The starting design was a 94-residue minibinder that sat against a helix-hairpin-helix DNA-binding motif class 1 domain-containing protein from Balneolaceae. Every structure here was computed, and each effect on binding came from a calculation rather than an experiment.

Target sequence: MEVPKETASETEAEEVEPVSDIININTASLQQLQKLDGIGPAYAQRILDYREANDGFDSIDELVNVKGIGEKRLENIRPYIKLED

Starting binder: SEEEEEEEEEEEKRLIEEIVKNVMYYVDKGFEEAMKKILEYVKGDEEAAAVFMNLDNDPKFYASINNPEALRKRLEIYDLEDLKIILKALKAVR

The predicted pose of the binder on its target:
């Protein structure tokens, strides 16, 4: 009885925008954020922590407030992120 | 300012060149072993540890380490503070 639920519930999340290269930073999971070039687990977690503490991002430029993300890193990922679907 | 931007570009260029030299040295000796030593070295420094955890998880960095030109270009996505931390640790475990 519980086995079918485990297999059925393992389908991938599909609420994220299907355009593979654009990630919504206000809804992205830890795993999705790590798809951003130059963003590993530590920085992805910091993005999530900032998002939670500030009730989301109001602008892309706000990412420089995330510790470890400066202008170079932001400019590298800017073409691949958005705030809304 | 123009002067401030030029000074940062010069420092960035200098740091990148030094990082490339040190990475090439470790590639000759076994980069995997060097990264293990670095991760242990930075363990007590939260910011340095975060920088190296991120670098260790950068597949384009690893794809570039055997080509100085590719490595130089890849390092351009790193901020000046990242480059300082990277070079310090590369030299410390040498």
């Amino acid at each position: 009885m519980e086995v079918p639920k485990e297999t059925a519930s393992e389908t991938e999340a599909e609420e994220v925008e299907p355009v593979s290269d654009i990630i919504n930073i206000n809804t992205a999971s830890l795993q999705q954020l790590q798809k951003l070039d130059g963003i590993g687990p530590a920085y992805a977690q910091r993005i999530l922590d900032y998002r939670e503490a500030n009730d989301g991002f109001d602008s892309i430029d706000e990412l420089v407030n995330v510790k470890g993300i400066g202008e170079k890193r932001l400019e590298n990922i800017r073409p691949y992120i958005k705030l809304e679907d | 300012s123009e002067e401030e931007e030029e000074e940062e570009e010069e420092e960035e260029k200098r740091l990148i060149e030094e990082i490339v030299k040190n990475v090439m040295y470790y590639v000759d000796k076994g980069f995997e072993e060097a990264m293990k030593k670095i991760l242990e070295y930075v363990k007590g420094d939260e910011e340095a540890a975060a920088v190296f955890m991120n670098l260790d998880n950068d597949p384009k960095f690893y794809a570039s380490i055997n080509n100085p030109e590719a490595l130089r270009k890849r390092l351009e996505i790193y901020d000046l503070e990242d480059l300082k931390i990277i070079l310090k640790a590369l030299k410390a475990v040498r």

The binder met two glycine-containing loops of the target, each leading into a helix. At the first, binder Asn54, on helix 3, hydrogen-bonded to the backbone of Gly38 and Gly40, while Lys60 and Arg74 formed salt bridges with target Asp37. At the second, binder Asp79, itself in a loop, hydrogen-bonded to the backbone of Gly70, Glu71 and Lys72. Nearby, binder Glu12 and Asp82 paired with target Lys72 and Arg73, respectively.

Each round mutated the best design so far, which we will call the baseline. Round one put glutamate in place of Asp79, and the complex was predicted to bind less tightly than the baseline. The longer side chain kept its charge and its hydrogen bonds to the target backbone at Gly70 and Lys72, but traded Glu71 for Arg73. Perhaps the shifted acid fitted less well in this setting, though so similar a set of contacts did not settle the matter.

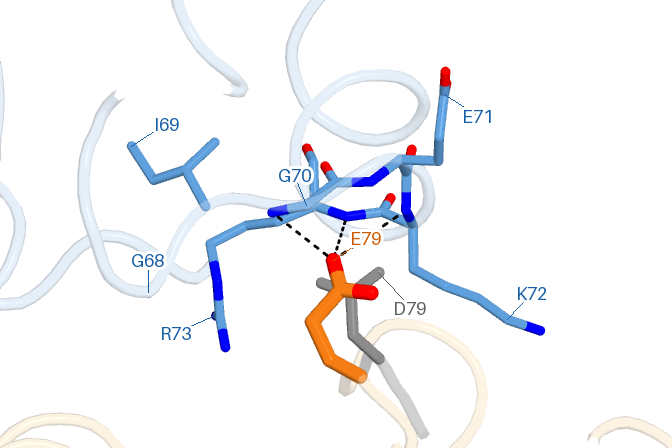
Glutamate in place of binder Asp79 beside target Gly68 to Arg73, with the old side chain gray, the new one orange and the target's residues blue. These views use one predicted model apiece and draw its polar contacts as dashes; the text follows the consensus of the predictions, so the two can differ.

In round two, methionine in place of Asn57, with glutamine in place of Asp79, was expected to lower affinity sharply. Met57, on helix 3, leaned on target Pro41 as the asparagine had. Gln79, however, lost the backbone hydrogen bonds and only grazed Gly70. That made position 79 the likelier culprit, although the two mutations were not separated.

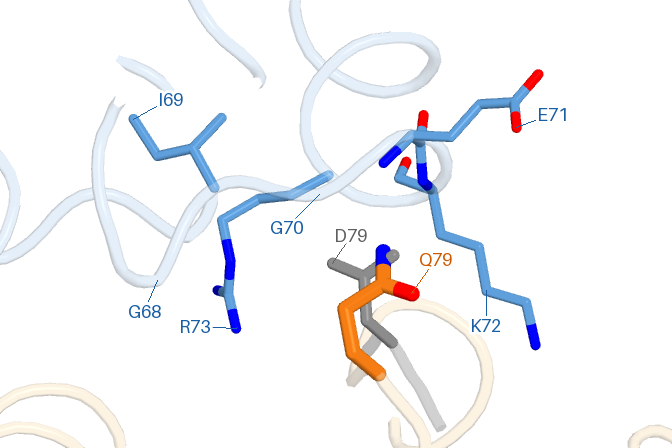
Glutamine in place of binder Asp79, with target Gly68 to Arg73.

Round three brought asparagine in place of Tyr78 and serine in place of Asp79, which in silico caused a large drop in affinity. In the baseline, these loop neighbors had unequal roles: the tyrosine just brushed target Lys72 and Arg73, while the aspartate gripped the backbone. The variant could not be placed reliably on the target, so its contacts were unknown. Losing the acid was a plausible cause, but Tyr78 may also have mattered.

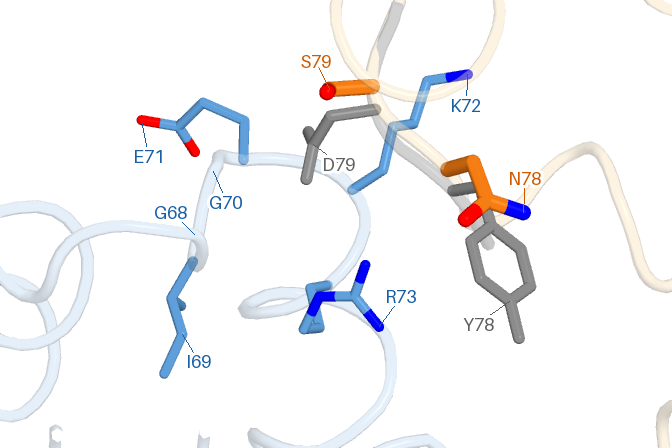
Serine in place of binder Asp79 and asparagine in place of Tyr78, laid onto the baseline's pose, with target Gly68 to Arg73.

Asparagine in place of Ala50, in round four, seemed strongly unfavorable to predicted binding. The alanine, on helix 3, had made only light contact with target Tyr43 and Arg46, whereas the asparagine pressed against Ala42 and Arg46. More contact was evidently not enough. The larger, polar group may have crowded the site without finding a hydrogen-bonding partner.

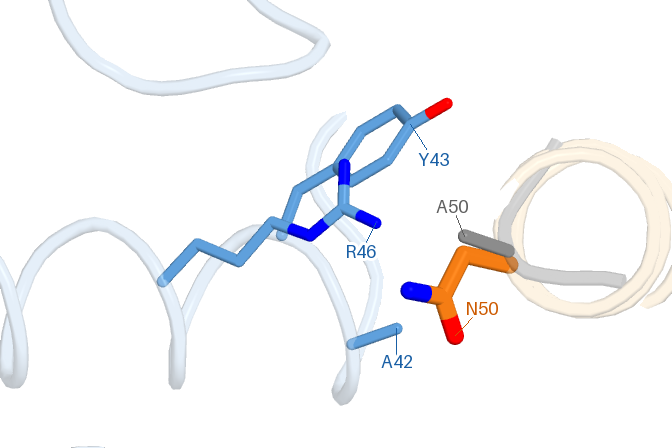
Asparagine in place of binder Ala50, with target Ala42, Tyr43 and Arg46.

Round five put aspartate in place of Asn54, and the modelled complex bound more tightly than the baseline. The asparagine had bonded to the target backbone at Gly38 and Gly40 and rested on Tyr43. The aspartate bonded to Gly40, Ala42 and Tyr43 and nestled against them, while binder Met53 gained contact with Pro41 and Ala42.

This was where a target helix began. A helix's first turn has unpaired backbone NH groups and a partial positive charge, so a carboxylate probably suited it better than a neutral amide. Asp54 was carried forward in the new baseline.

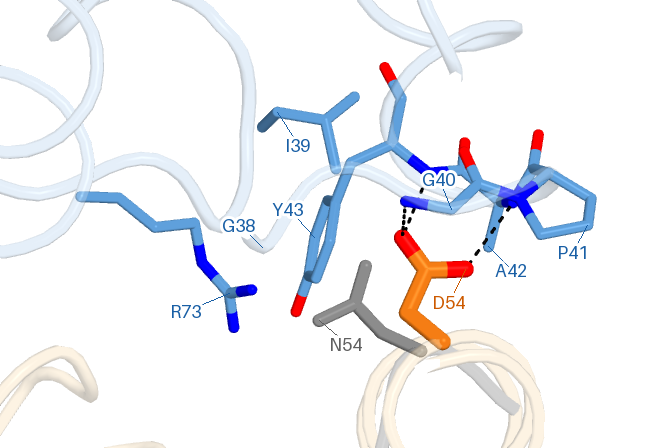
Aspartate in place of binder Asn54, with target Gly38 to Tyr43 and Arg73.

In round six, glycine in place of Ala63, together with phenylalanine in place of Leu90, was expected to reduce affinity. These positions, on binder helices 4 and 6, made no lasting contact with the target before or after, so the interface offered no explanation. Glycine can loosen a helix and phenylalanine needs room, so the cost may have arisen within the binder.

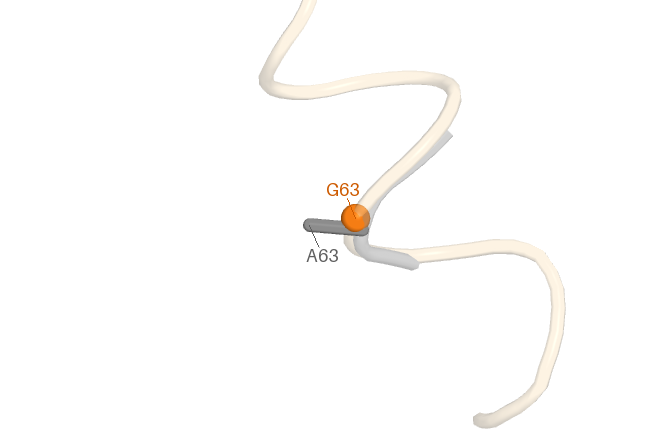
Glycine in place of binder Ala63, with no target residue close enough to be drawn.

Round seven placed glutamine in place of Arg74, on helix 5, and computed affinity fell steeply. The arginine had formed a salt bridge with target Asp37, while the shorter, neutral glutamine held no stable contact. Binder Met53 also lost target Pro41, and Asp79 lost its bond to Glu71. The salt bridge may therefore have helped seat the binder at both loops.

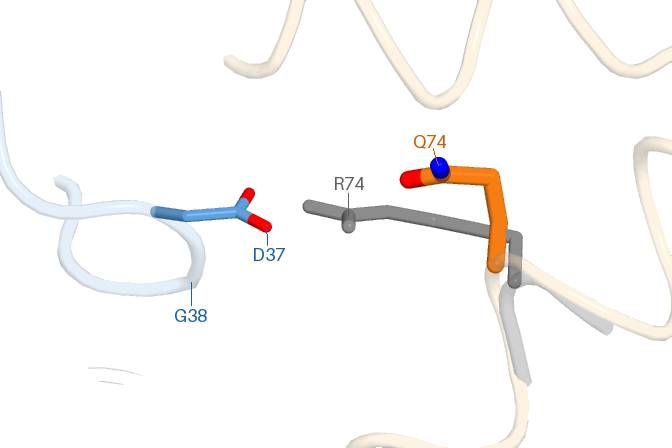
Glutamine in place of binder Arg74, with target Asp37 and Gly38.

Aspartate in place of Ala50 and glutamine in place of Met53, in round eight, appeared highly unfavorable to modelled binding. Asp50 met target Ala42 and gained a salt bridge with Arg46, but binder Glu47 lost its own bridge to that arginine. Gln53 only skimmed Pro41 and Ala42, the nonpolar patch that methionine had covered. Binder Tyr78 also slipped off Arg73, and Asp79 lost its bond to Glu71. The new ion pair seemed merely to replace an old one, though neither mutation could be blamed alone.

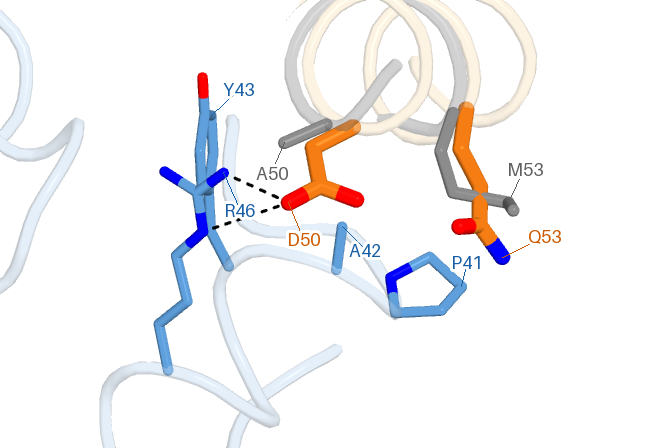
Aspartate in place of binder Ala50 and glutamine in place of Met53, with target Pro41, Ala42, Tyr43 and Arg46.

Round nine put tyrosine in place of both Glu76 and Asp79, and the complex was predicted to bind far less tightly. Tyr76, on helix 5, lay against target Lys72, which the glutamate had hardly reached. Tyr79 rested on Gly68 and gave up the backbone hydrogen bonds. Binder Glu47, Met53 and Ile77 also lost packing against Lys67, Ala42 and Asn76, respectively. Aromatic bulk apparently could not stand in for the acid.

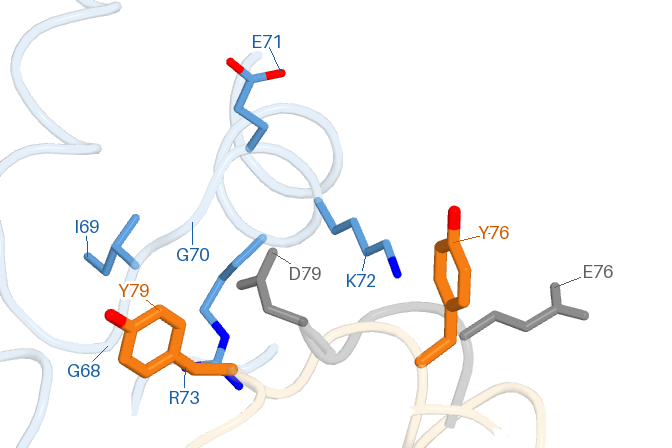
Tyrosines in place of binder Asp79 and Glu76, with target Gly68 to Arg73.

In round ten, aspartate in place of Met53 was expected to lower affinity greatly. Methionine had covered target Pro41 and Ala42; the aspartate kept Pro41 and hydrogen-bonded to the backbone of Ala42. Next door, though, binder Asp54 lost its packing against Ala42 and its bond to Tyr43. The adjacent acids probably repelled each other and competed for the same helix end.

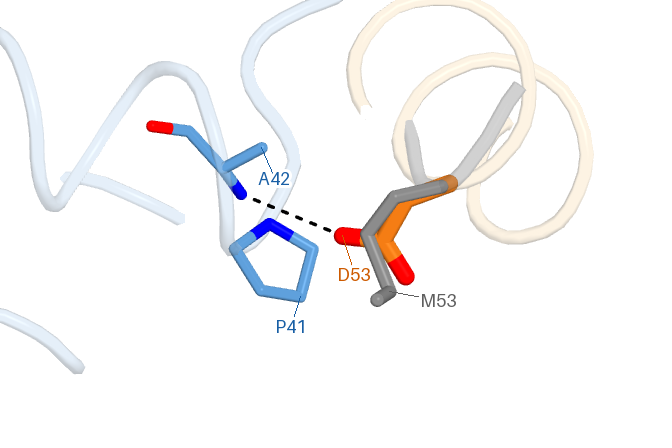
Aspartate in place of binder Met53, with target Pro41 and Ala42.

Round eleven combined isoleucine in place of Ala50 with aspartate in place of Met53, and in silico affinity dropped heavily. Ile50 made fuller contact than alanine with target Ala42, Tyr43 and Arg46, but Asp53 retained only a glancing touch on Ala42. Binder Asp54 gained a salt bridge with Arg73 while losing its packing against Gly40 and Ala42 and its bond to the latter. Since Asp53 had been costly alone, this showed only that isoleucine did not rescue it.

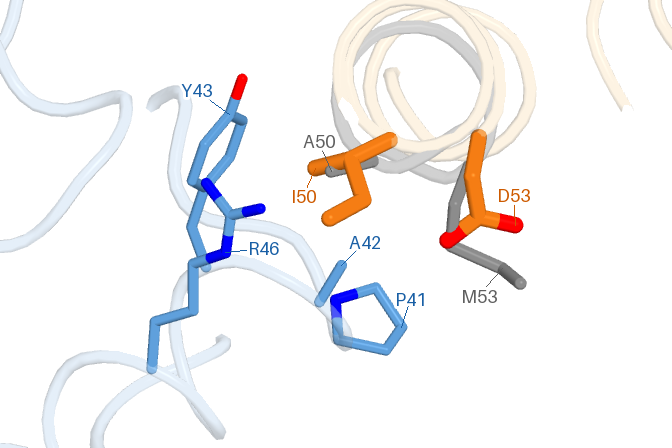
Isoleucine in place of binder Ala50 and aspartate in place of Met53, with target Pro41, Ala42, Tyr43 and Arg46.

Asparagine in place of Asp79, in round twelve, looked very unfavorable to predicted binding. Despite having nearly the same shape, the amide lost the hydrogen bonds to target Gly70, Glu71 and Lys72 and merely brushed Gly68 and Gly70. This single mutation pointed to the importance of charge: here, too, a carboxylate seemed to cap the start of a target helix.

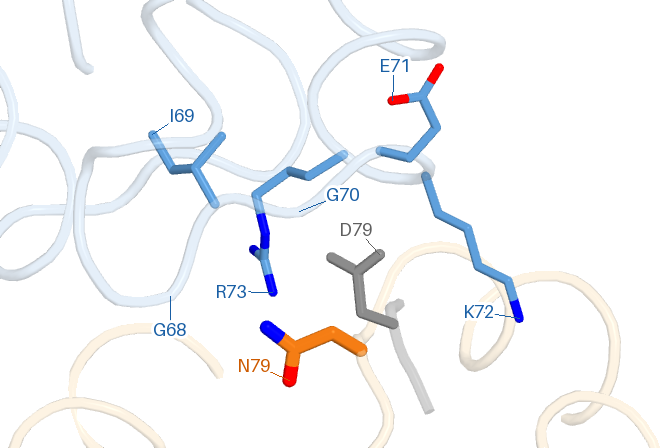
Asparagine in place of binder Asp79, with target Gly68 to Arg73.

Round thirteen put asparagine in place of Asp54 and phenylalanine in place of Leu90, and the modelled complex bound less tightly than the baseline. Asn54 returned to the backbone of target Gly38 and Gly40, giving up the bonds to Ala42 and Tyr43. Binder Met53 lost Pro41 and Ala42, and Tyr78 lost Arg73. Phe90 stayed clear of the target. Undoing round five could account for the result, though a cost from phenylalanine was not excluded.

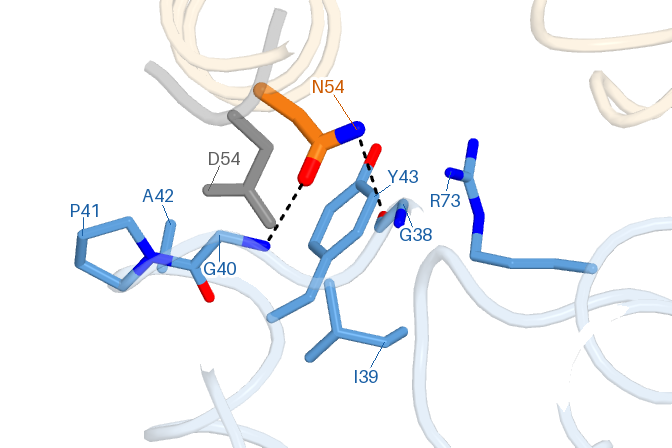
Asparagine in place of binder Asp54, with target Gly38 to Tyr43 and Arg73.

In round fourteen, glutamine in place of Glu12, with asparagine in place of Asp54, was expected to weaken binding severely. Asn54 shifted as before, with the same losses at binder Met53 and Tyr78. On helix 1, Gln12 kept only faint contact with target Lys72, where glutamate had made a salt bridge. Removing both charges may have compounded the cost.

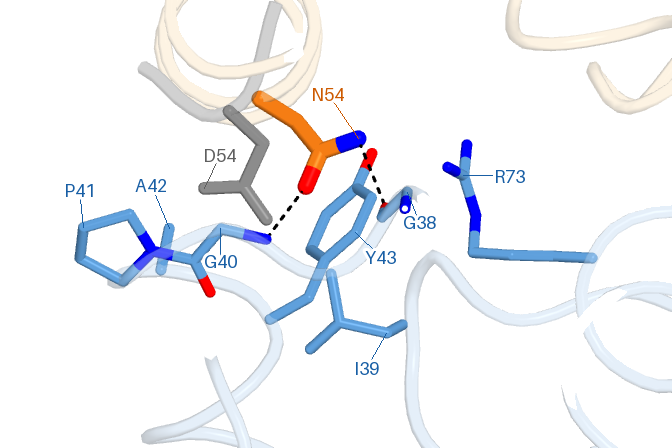
Asparagine in place of binder Asp54, in the variant also carrying Gln12, with target Gly38 to Tyr43 and Arg73.

Round fifteen paired glutamine in place of Glu12 with aspartate in place of Glu47, and computed affinity was about unchanged. Gln12 again gave up the bridge to target Lys72. Asp47, on helix 3, no longer lay against Lys67 but kept salt bridges with it and with Arg46. The Glu12 bridge thus looked dispensable with Asp54 present, unless the two mutations offset each other. The baseline stayed as it was.

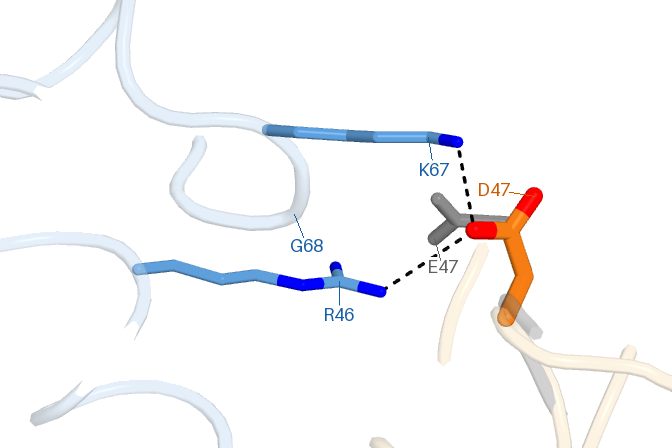
Aspartate in place of binder Glu47, with target Arg46, Lys67 and Gly68.

Isoleucine in place of Met53 and glutamate in place of Asp79, in round sixteen, seemed favorable to predicted binding. Ile53 kept a nonpolar cover over target Pro41 and Ala42. Glu79 preserved the backbone bonds to Gly70, Glu71 and Lys72 and added Arg73. Binder Glu76 gained a backbone hydrogen bond to Lys72, while Tyr78 left Arg73.

Recall that glutamate alone had fared worse in round one, where it missed Glu71. Asp54 or Ile53 may have seated the binder so that the longer acid fitted, or isoleucine may have supplied the gain itself. Both mutations were carried forward.

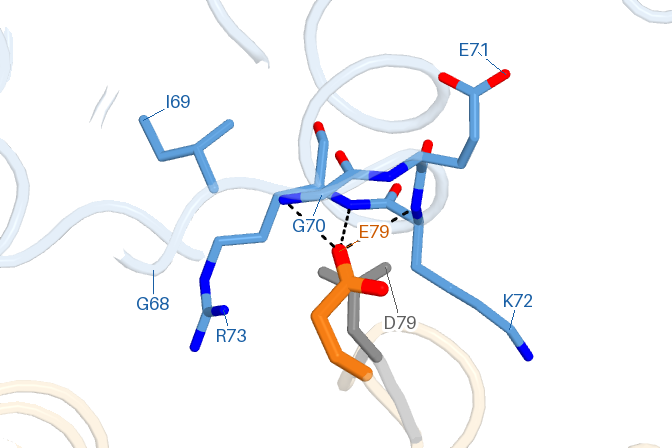
Glutamate in place of binder Asp79, in the variant also carrying Ile53, with target Gly68 to Arg73.

That variant was the best overall. With Ile53, Asp54 and Glu79, it had a confidently modelled interface and was predicted to bind far better than the starting design.

Final binder: SEEEEEEEEEEEKRLIEEIVKNVMYYVDKGFEEAMKKILEYVKGDEEAAAVFIDLDNDPKFYASINNPEALRKRLEIYELEDLKIILKALKAVR

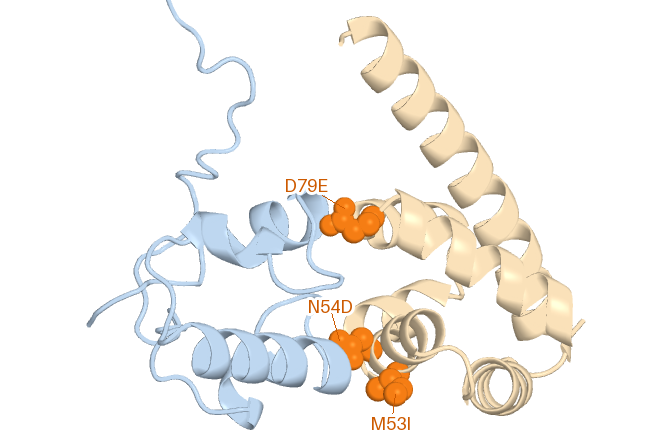
The whole final complex, with the target pale blue, the binder pale orange and the side chains that differ from the start as orange spheres.

Above all, the predictions favored a carboxylate at each of two target helix starts. Binder position 54 called for aspartate, facing the backbone of Gly40, Ala42 and Tyr43. Position 79 called for an acid facing Gly70 to Arg73, with glutamate coming out ahead only alongside Ile53 and Asp54. Around these anchors, they favored a hydrophobic residue at 53 over target Pro41 and Ala42, a small alanine at 50, and Arg74 paired with target Asp37. Either acid appeared acceptable at 47, facing target Arg46 and Lys67.

The changes to avoid, by these predictions, were neutral residues at either anchor, a second acid at 53, larger polar residues at 50 and loss of the arginine at 74. A new contact was rarely worth having if it disturbed the hold on the target's backbone.